# Mutating a minibinder against rubrerythrin

The target is rubrerythrin from Thermasporomyces composti.

Target sequence: MTVLGLSGLAGPGLAGCTTSSPDATPATKRPAAPVTTPPPPPPDPDLPVLSAAVESERHLLSLYTAALERLPDLRDDLEEFVRRHEEHLAALTALVGPEVDATAAGLATTAPSTTPPSRSETLAALVAAEKAAVTDRDKDLRAVQGADHARLLAVIGACEATHVVALDELVEKL

Starting binder sequence: MDFIDKLYELAKPQGIGIDPDFIKRMFKRDRKKSLNVFKNLLIARLIEEITEEEEDLSSPEIIAKAIKKAEEAKKEA

Predicted structure:
Amino acid sequence: MTVLGLSGLAGPGLAGCTTSSPDATPATKRPAAPVTTPPPPPPDPDLPVLSAAVESERHLLSLYTAALERLPDLRDDLEEFVRRHEEHLAALTALVGPEVDATAAGLATTAPSTTPPSRSETLAALVAAEKAAVTDRDKDLRAVQGADHARLLAVIGACEATHVVALDELVEKL
Amino acid sequence: MDFIDKLYELAKPQGIGIDPDFIKRMFKRDRKKSLNVFKNLLIARLIEEITEEEEDLSSPEIIAKAIKKAEEAKKEA
């Protein structure tokens, strides 16, 4: 629905109104040649894939932020990964625009109100999230129609895969 | 110039750096897994090359060709 309430009259149906101006459709009330044109072209079919990749990168950044709050001594070890994910996010956002905001990604919080995760649990969650992202980027690059989109997704996936290896090495060092 | 250095140069113009030292450590740790992981980076390079060489291909055709070539290259490595 429309919020365009018909204004003010008891018997609402008043026309004119507005209402429809408030009606999201008053512009279509007059049959003009432009109105008979087909609907706008379909959205870029890649946009849902790219938007999901934006959400994936935001989720990873939130996990790294939480990890650094819990484990500030690992800042030197984790900061490079954060910087790479910021680069991924910037590149993807440049393609989809700022309006494509998957803020629902904030719902991906995994930490219930229980005991805080240990160091090893925190790092394992980062490894798991990077592994999932690698898998998703492999699917994404095969799903998009744009060659430049597939190229970017492939590069991001390779970078995420290097993070899995480096995080595994960090875990073993600790 | 070896394979790893070429892959790093491909990633660099995207503003997404992949440290060549990490790439070398991955190959030392597990060559087969590393080839699977970096197949995607090879796909990205091949997309650029095919786009420049074959102006008549559609984007989906370019992607499919790059994937096929990357799979063939992985098998030879």
């Amino acid at each position: 629905m429309t919020v365009l309430g018909l204004s003010g009259l008891a018997g609402p149906g008043l026309a004119g109104c507005t209402t429809s101006s408030p009606d999201a459709t008053p512009a279509t009330k007059r049959p003009a040649a432009p109105v008979t044109t087909p609907p706008p072209p379909p959205p870029d079919p890649d946009l849902p894939v790219l938007s999901a990749a934006v959400e994936s990168e935001r989720h990873l950044l939130s996990l790294y932020t939480a990890a650094l709050e819990r484990l500030p001594d690992l800042r030197d070890d984790l900061e490079e990964f954060v910087r790479r994910h910021e680069e991924h996010l910037a590149a993807l956002t440049a393609l989809v625009g700022p309006e494509v905001d998957a803020t629902a990604a904030g719902l991906a919080t995994t930490a219930p109100s229980t005991t805080p995760p240990s160091r090893s649990e925190t790092l394992a969650a980062l490894v798991a999230a990077e592994k999932a992202a690698v898998t998703d980027r492999d699917k994404d690059l095969r799903a998009v129609q744009g060659a430049d989109h597939a190229r970017l997704l492939a590069v991001i996936g390779a970078c995420e895969a290097t993070h899995v290896v480096a995080l595994d090495e960090l875990v073993e060092k600790l | 110039m070896d394979f790893i250095d070429k892959l790093y140069e491909l990633a660099k113009p995207q503003g997404i750096g992949i440290d060549p030292d990490f790439i070398k450590r991955m190959f030392k740790r597990d060559r087969k897994k590393s080839l699977n992981v970096f197949k995607n980076l090879l796909i990205a390079r091949l997309i650029e090359e095919i786009t420049e060489e074959e102006e008549d291909l559609s984007s989906p055709e370019i992607i499919a060709k790059a994937i096929k070539k990357a799979e063939e290259a992985k098998k030879e490595a």

Structures and outcomes alike are computed: a prediction, not an assay, decides each verdict.

## Leucine in place of Ser59

The predicted binding outcome for this binder mutation, compared with the starting sequence, is a large loss. Ser59 rests against the target's Gly146 and Ala147, where leucine may not fit, though the mutant cannot be placed reliably enough to tell. The starting design remains the parent sequence.

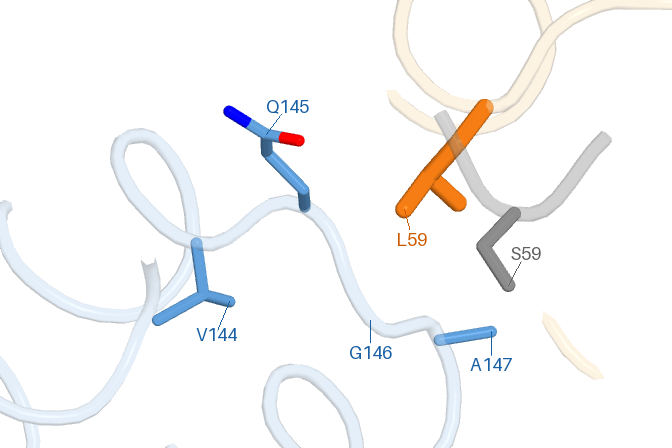
Leucine (orange) in place of Ser59 (gray), with target residues Val144 to Ala147 in blue. Here and below, any dashes link polar atoms that lie close in one sampled model; only those that persist from model to model count as bonds in the text.

## Leucine in place of Asn36, arginine of Lys39, lysine of Thr51 and glycine of Ser59

If these mutations are made, binding is predicted to improve. Arg39 and Lys51 form new salt bridges to the target's Asp138 and Asp148, although position 39 stays near the like-charged target Arg142. Leu36 and Gly59 only graze the target. Charge pairing plausibly helps, but no mutation is isolated. All four enter the parent sequence.

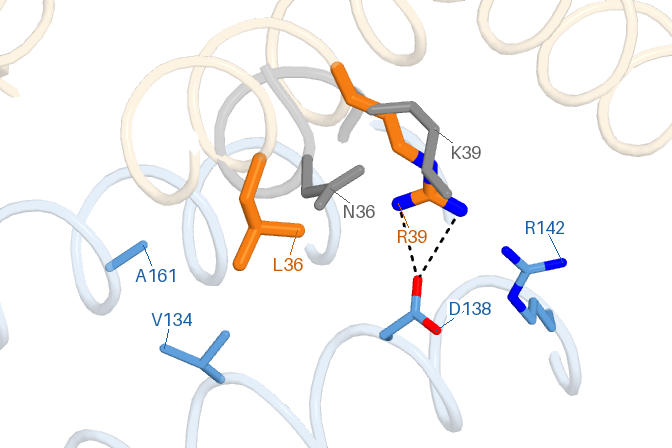
Arginine in place of Lys39 and leucine of Asn36, with target Val134, Asp138, Arg142 and Ala161.

## Methionine in place of Ile47

Benchmarked against the parent sequence, this mutant ranks about equally for predicted binding. Methionine loses the target's Ala147 but still lies against Ala150 and Arg151, so either hydrophobic side chain seems adequate. Ile47 stays.

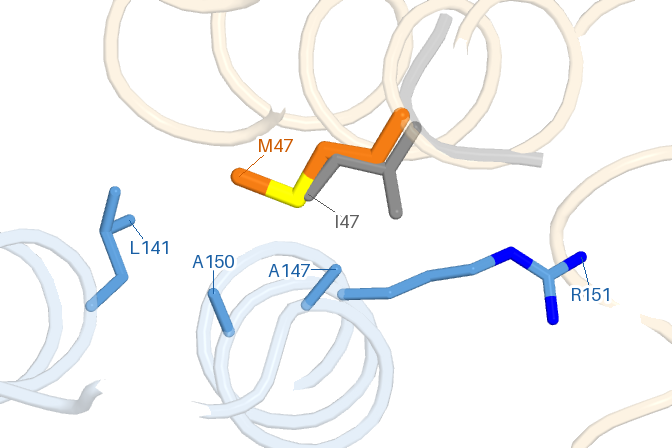
Methionine in place of Ile47, with target Ala147, Ala150 and Arg151.

## Lysine in place of Arg29, glutamate of Leu41, alanine of Ile62 and glutamate of Ile67

Modelled with the target, this mutant is seemingly a far weaker binder and is discarded. It has no dependable pose. In the parent, Leu41 meets target Ala158, Ile62 meets Ala147, and Ile67 meets Leu141 and Arg142. Charging or shortening these hydrophobic side chains may disrupt the interface or the binder's fold.

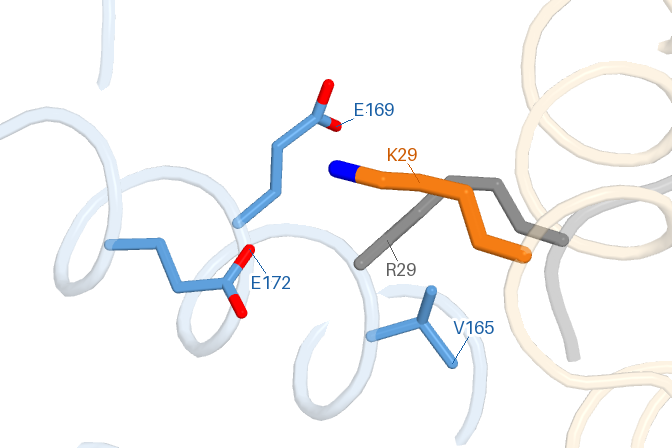
Lysine in place of Arg29, with target Val165, Glu169 and Glu172.

## Glutamine in place of Arg29

The computed verdict on this mutation is roughly neutral for binding. Arginine's salt bridge to target Glu172 disappears, and glutamine merely brushes Glu169. That bridge seems dispensable, though a new one between binder Glu71 and target Arg142 may compensate. Arg29 stays.

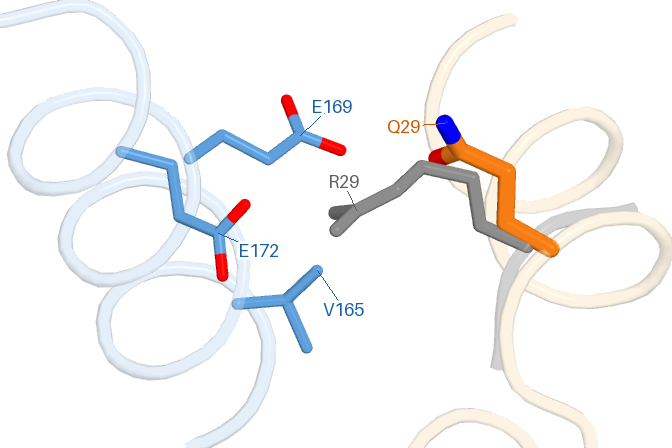
Glutamine in place of Arg29, with target Val165, Glu169 and Glu172.

## Asparagine in place of Ile16

The predicted affinity of this mutant far exceeds that of the parent sequence. Ile16, in a binder loop, lies against the target's His88, Val155, Ile156 and Cys159, whereas asparagine only skims Arg84. Elsewhere, binder Val37, Ile43 and Glu71 gain contacts with target Ala158, Ala154 and Arg142, respectively. The local contacts do not explain the gain; perhaps the whole binder settles better. Asn16 is carried forward.

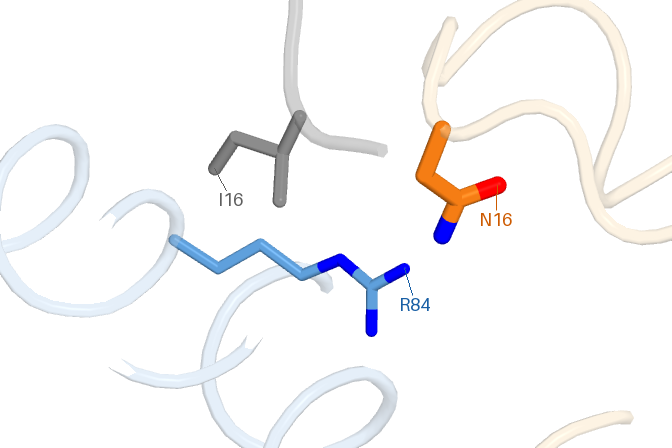
Asparagine in place of Ile16 near target Arg84, with the old binder laid onto the new pose.

## Leucine in place of Met26, isoleucine of Gly59 and tryptophan of Ile62

The predicted binding outcome, relative to the parent sequence, is a large loss. Leu26 keeps the target's Val165 but loses Thr162, while positions 59 and 62 lose all contact, including Ala147. Added bulk there may be unwelcome, echoing leucine at 59, but the effects cannot be separated. None is kept.

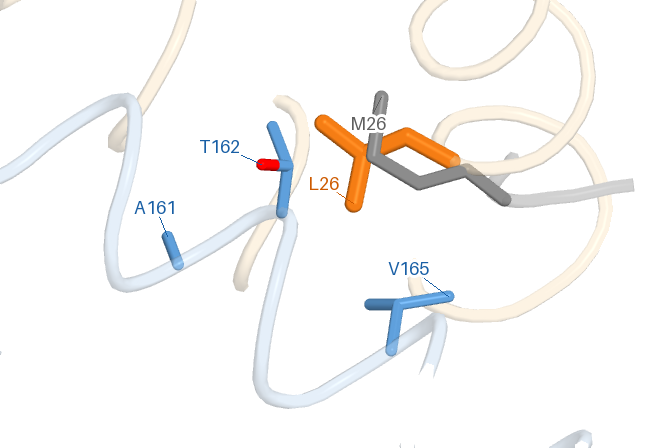
Leucine in place of Met26, with target Ala161, Thr162 and Val165.

## Glutamate in place of Gln14, glutamine of Arg25, tyrosine of Lys33 and glycine of Ile63

With these mutations, binding is expected to be poorer. Glu14 gains a salt bridge to target Arg151, and Tyr33 adds target Val134 and Ala161. However, Gln25 gives up the bridge to target Glu169, and Gly63 abandons target Val144, Gln145, Ala147 and Ala150. Those losses probably dominate, and the parent stands.

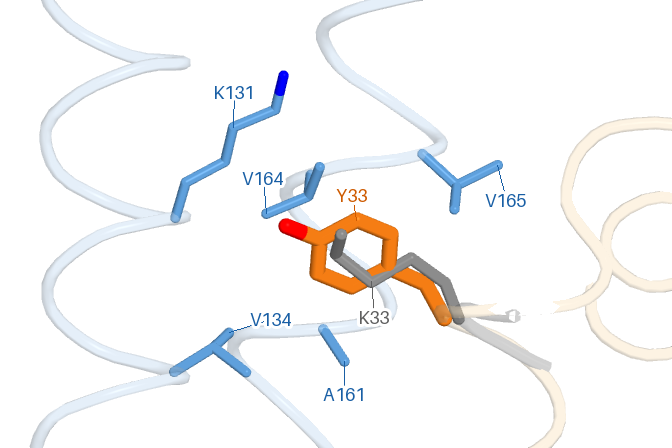
Tyrosine in place of Lys33, with target Val134, Ala161, Val164 and Val165.

## Histidine in place of Arg39

Set against the parent sequence, this mutant ranks lower for predicted binding. Histidine, shorter and mostly uncharged, loses the salt bridge to target Asp138. That is a likely cause, although binder Arg29 and Lys33 also lose contacts. Arg39 stays.

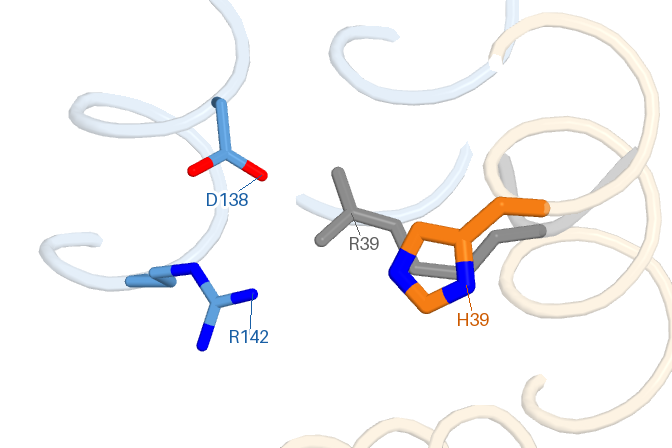
Histidine in place of Arg39, with target Asp138 and Arg142.

## Isoleucine in place of Asn40

Modelled in the complex, this mutant appears to bind far more weakly. Both side chains sit against the target's Ala154 and Ala158, but only asparagine can hydrogen-bond to the Ala154 backbone. That bond may position the binder, since its Gln14, Leu36 and Val37 also lose contacts. Asn40 stays.

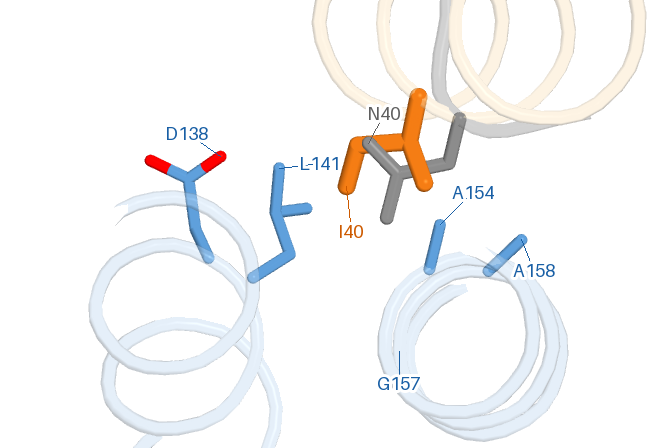
Isoleucine in place of Asn40, with target Ala154, Gly157 and Ala158.

## Glycine in place of Phe22, glutamate of Asn40 and alanine of Ile62

The computed verdict is strongly destabilizing for binding. Glycine removes the ring that covers target Thr162 and Ala166, and Ala62 scarcely reaches target Ala147. Glu40 lacks the backbone hydrogen bond and brings negative charge near target Asp138. Each could contribute, and none is kept.

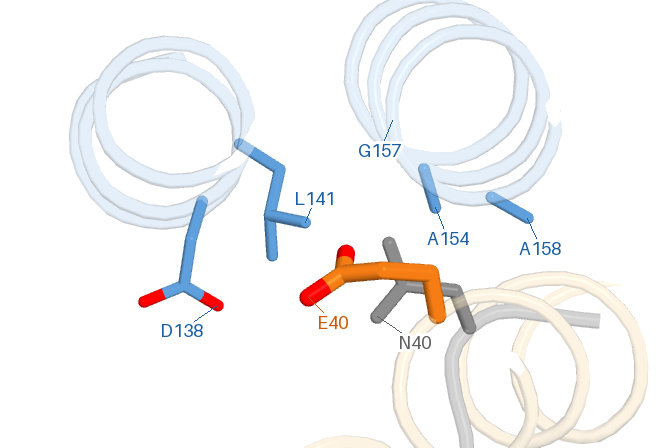
Glutamate in place of Asn40, with target Asp138, Ala154, Gly157 and Ala158.

## Lysine in place of Gln14, leucine of Val37, glycine of Ile62 and threonine of Glu71

The predicted affinity of this mutant trails far behind that of the parent sequence, which stands. No reliable pose emerges to explain why. Glycine could weaken its helix and the packing on target Ala147, while threonine cannot reproduce the salt bridge to target Arg142.

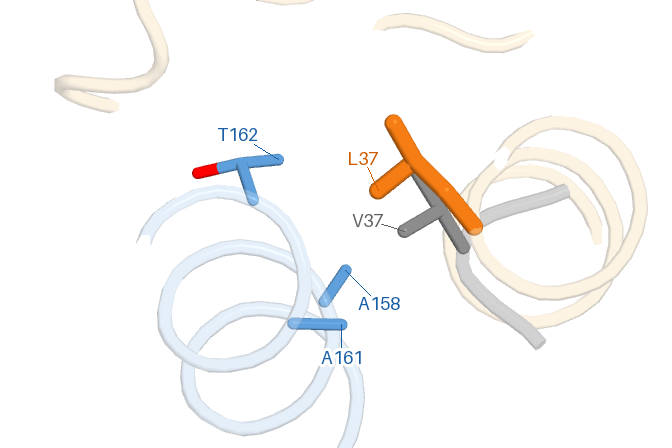
Leucine in place of Val37, with target Ala158, Ala161 and Thr162.

## Glutamate in place of Pro13, leucine of Asn16 and threonine of Asp19

The predicted binding outcome, compared with the parent sequence, is a gain. Where Asn16 only skims target Arg84, Leu16 and its neighbour Gly15 form backbone hydrogen bonds to it. Leu16 also meets target Ala158, and binder Gln14 hydrogen-bonds to target Arg151. Positions 13 and 19 make no lasting contact but may reshape the loop, so leucine cannot take sole credit. All three are carried forward.

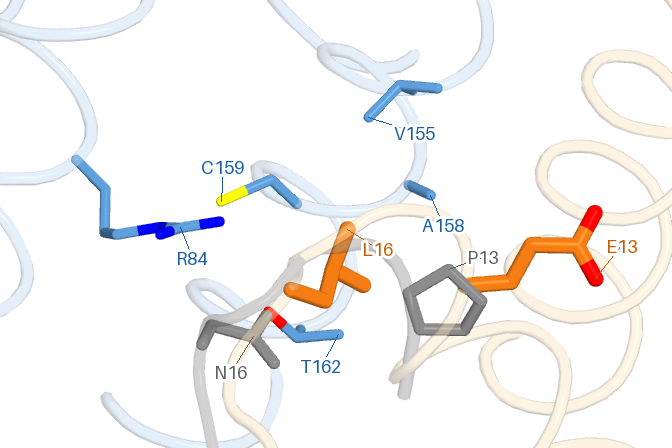
Leucine in place of Asn16 and glutamate of Pro13, with target Arg84, Val155 and Ala158.

## Alanine in place of Lys33, phenylalanine of Leu36 and leucine of Val37

If these mutations are made, binding is expected to be comparable. Ala33 loses most of lysine's packing on target Ala161, Val164 and Val165, perhaps offset by Phe36 extending from target Val134 to Asp138 and Ala161. Leu37 keeps valine's contacts, suggesting it does not by itself explain the earlier loss. The parent stands.

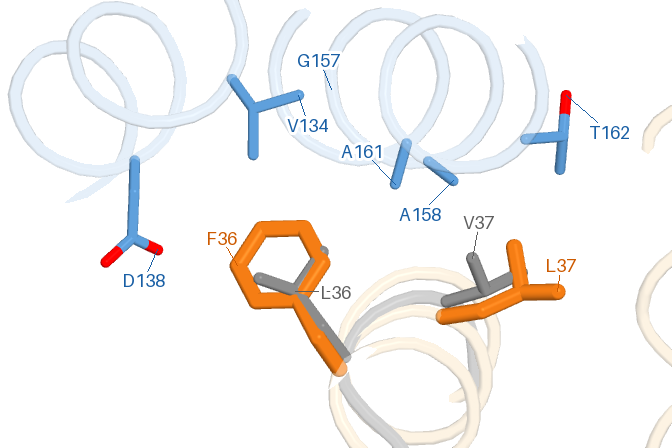
Phenylalanine in place of Leu36 and leucine of Val37, with target Val134, Asp138, Ala158, Ala161 and Thr162.

## Glutamine in place of Gly15, tryptophan of Leu16 and lysine of Arg25

Benchmarked against the parent sequence, this mutant ranks about equally for predicted binding. Trp16 keeps the backbone bond to target Arg84 and spreads onto Cys159 and Thr162, while Lys25 preserves the bridge to target Glu169. Hydrogen bonds lost at binder positions 14 and 15 may cancel the added packing. None is kept.

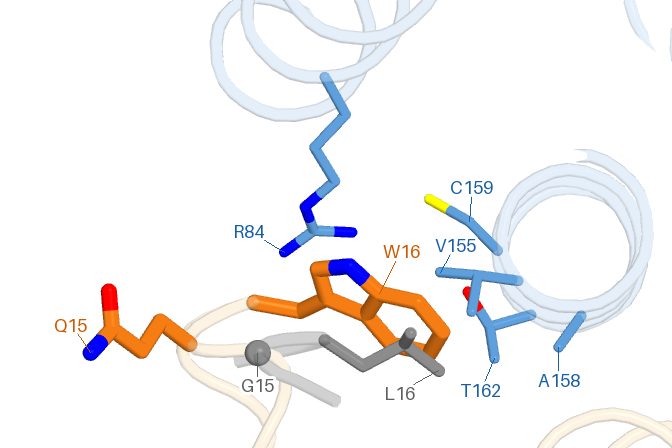
Tryptophan in place of Leu16 and glutamine of Gly15, with target Arg84, Ala158, Cys159 and Thr162.

## The resulting design

The best design carries Glu13, Leu16, Thr19, Leu36, Arg39, Lys51 and Gly59. It is predicted to bind far better than the start, with a confidently modelled interface.

Final sequence: MDFIDKLYELAKEQGLGITPDFIKRMFKRDRKKSLLVFRNLLIARLIEEIKEEEEDLSGPEIIAKAIKKAEEAKKEA

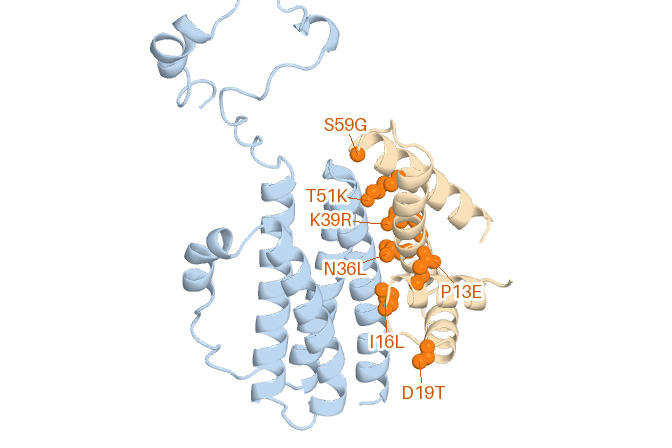
The final complex, with the target pale blue, the binder pale orange and the mutated side chains as orange spheres.

## What this target wants

The predictions favor a binder helix with asparagine at 40, donating a hydrogen bond to the target's Ala154 backbone, and arginine at 39, reaching target Asp138. Single mutants support both. Lys51 opposite target Asp148, and a loop that hydrogen-bonds to target Arg84, have support only from combined mutations.

Hydrophobic side chains appear to carry much of the rest: binder Phe22, Met26, Val37, Leu41 and Ile47 follow the target helix from Ala147 to Ala166, while Ile62, Ile63 and Ile67 cover the target from Leu141 to Ala150. Binder positions 29 and 47 tolerate glutamine and methionine, respectively. Position 16 seems to depend on context, with asparagine far ahead of isoleucine, yet leucine and tryptophan accommodated in an altered loop.

The predictions argue against bulk at binder position 59 and against losing the polar contacts at 39 and 40. Less certainly, since those mutations come in groups, they disfavor replacing Ile62, shrinking Phe22 or Ile63, and charging Leu41 or Ile67.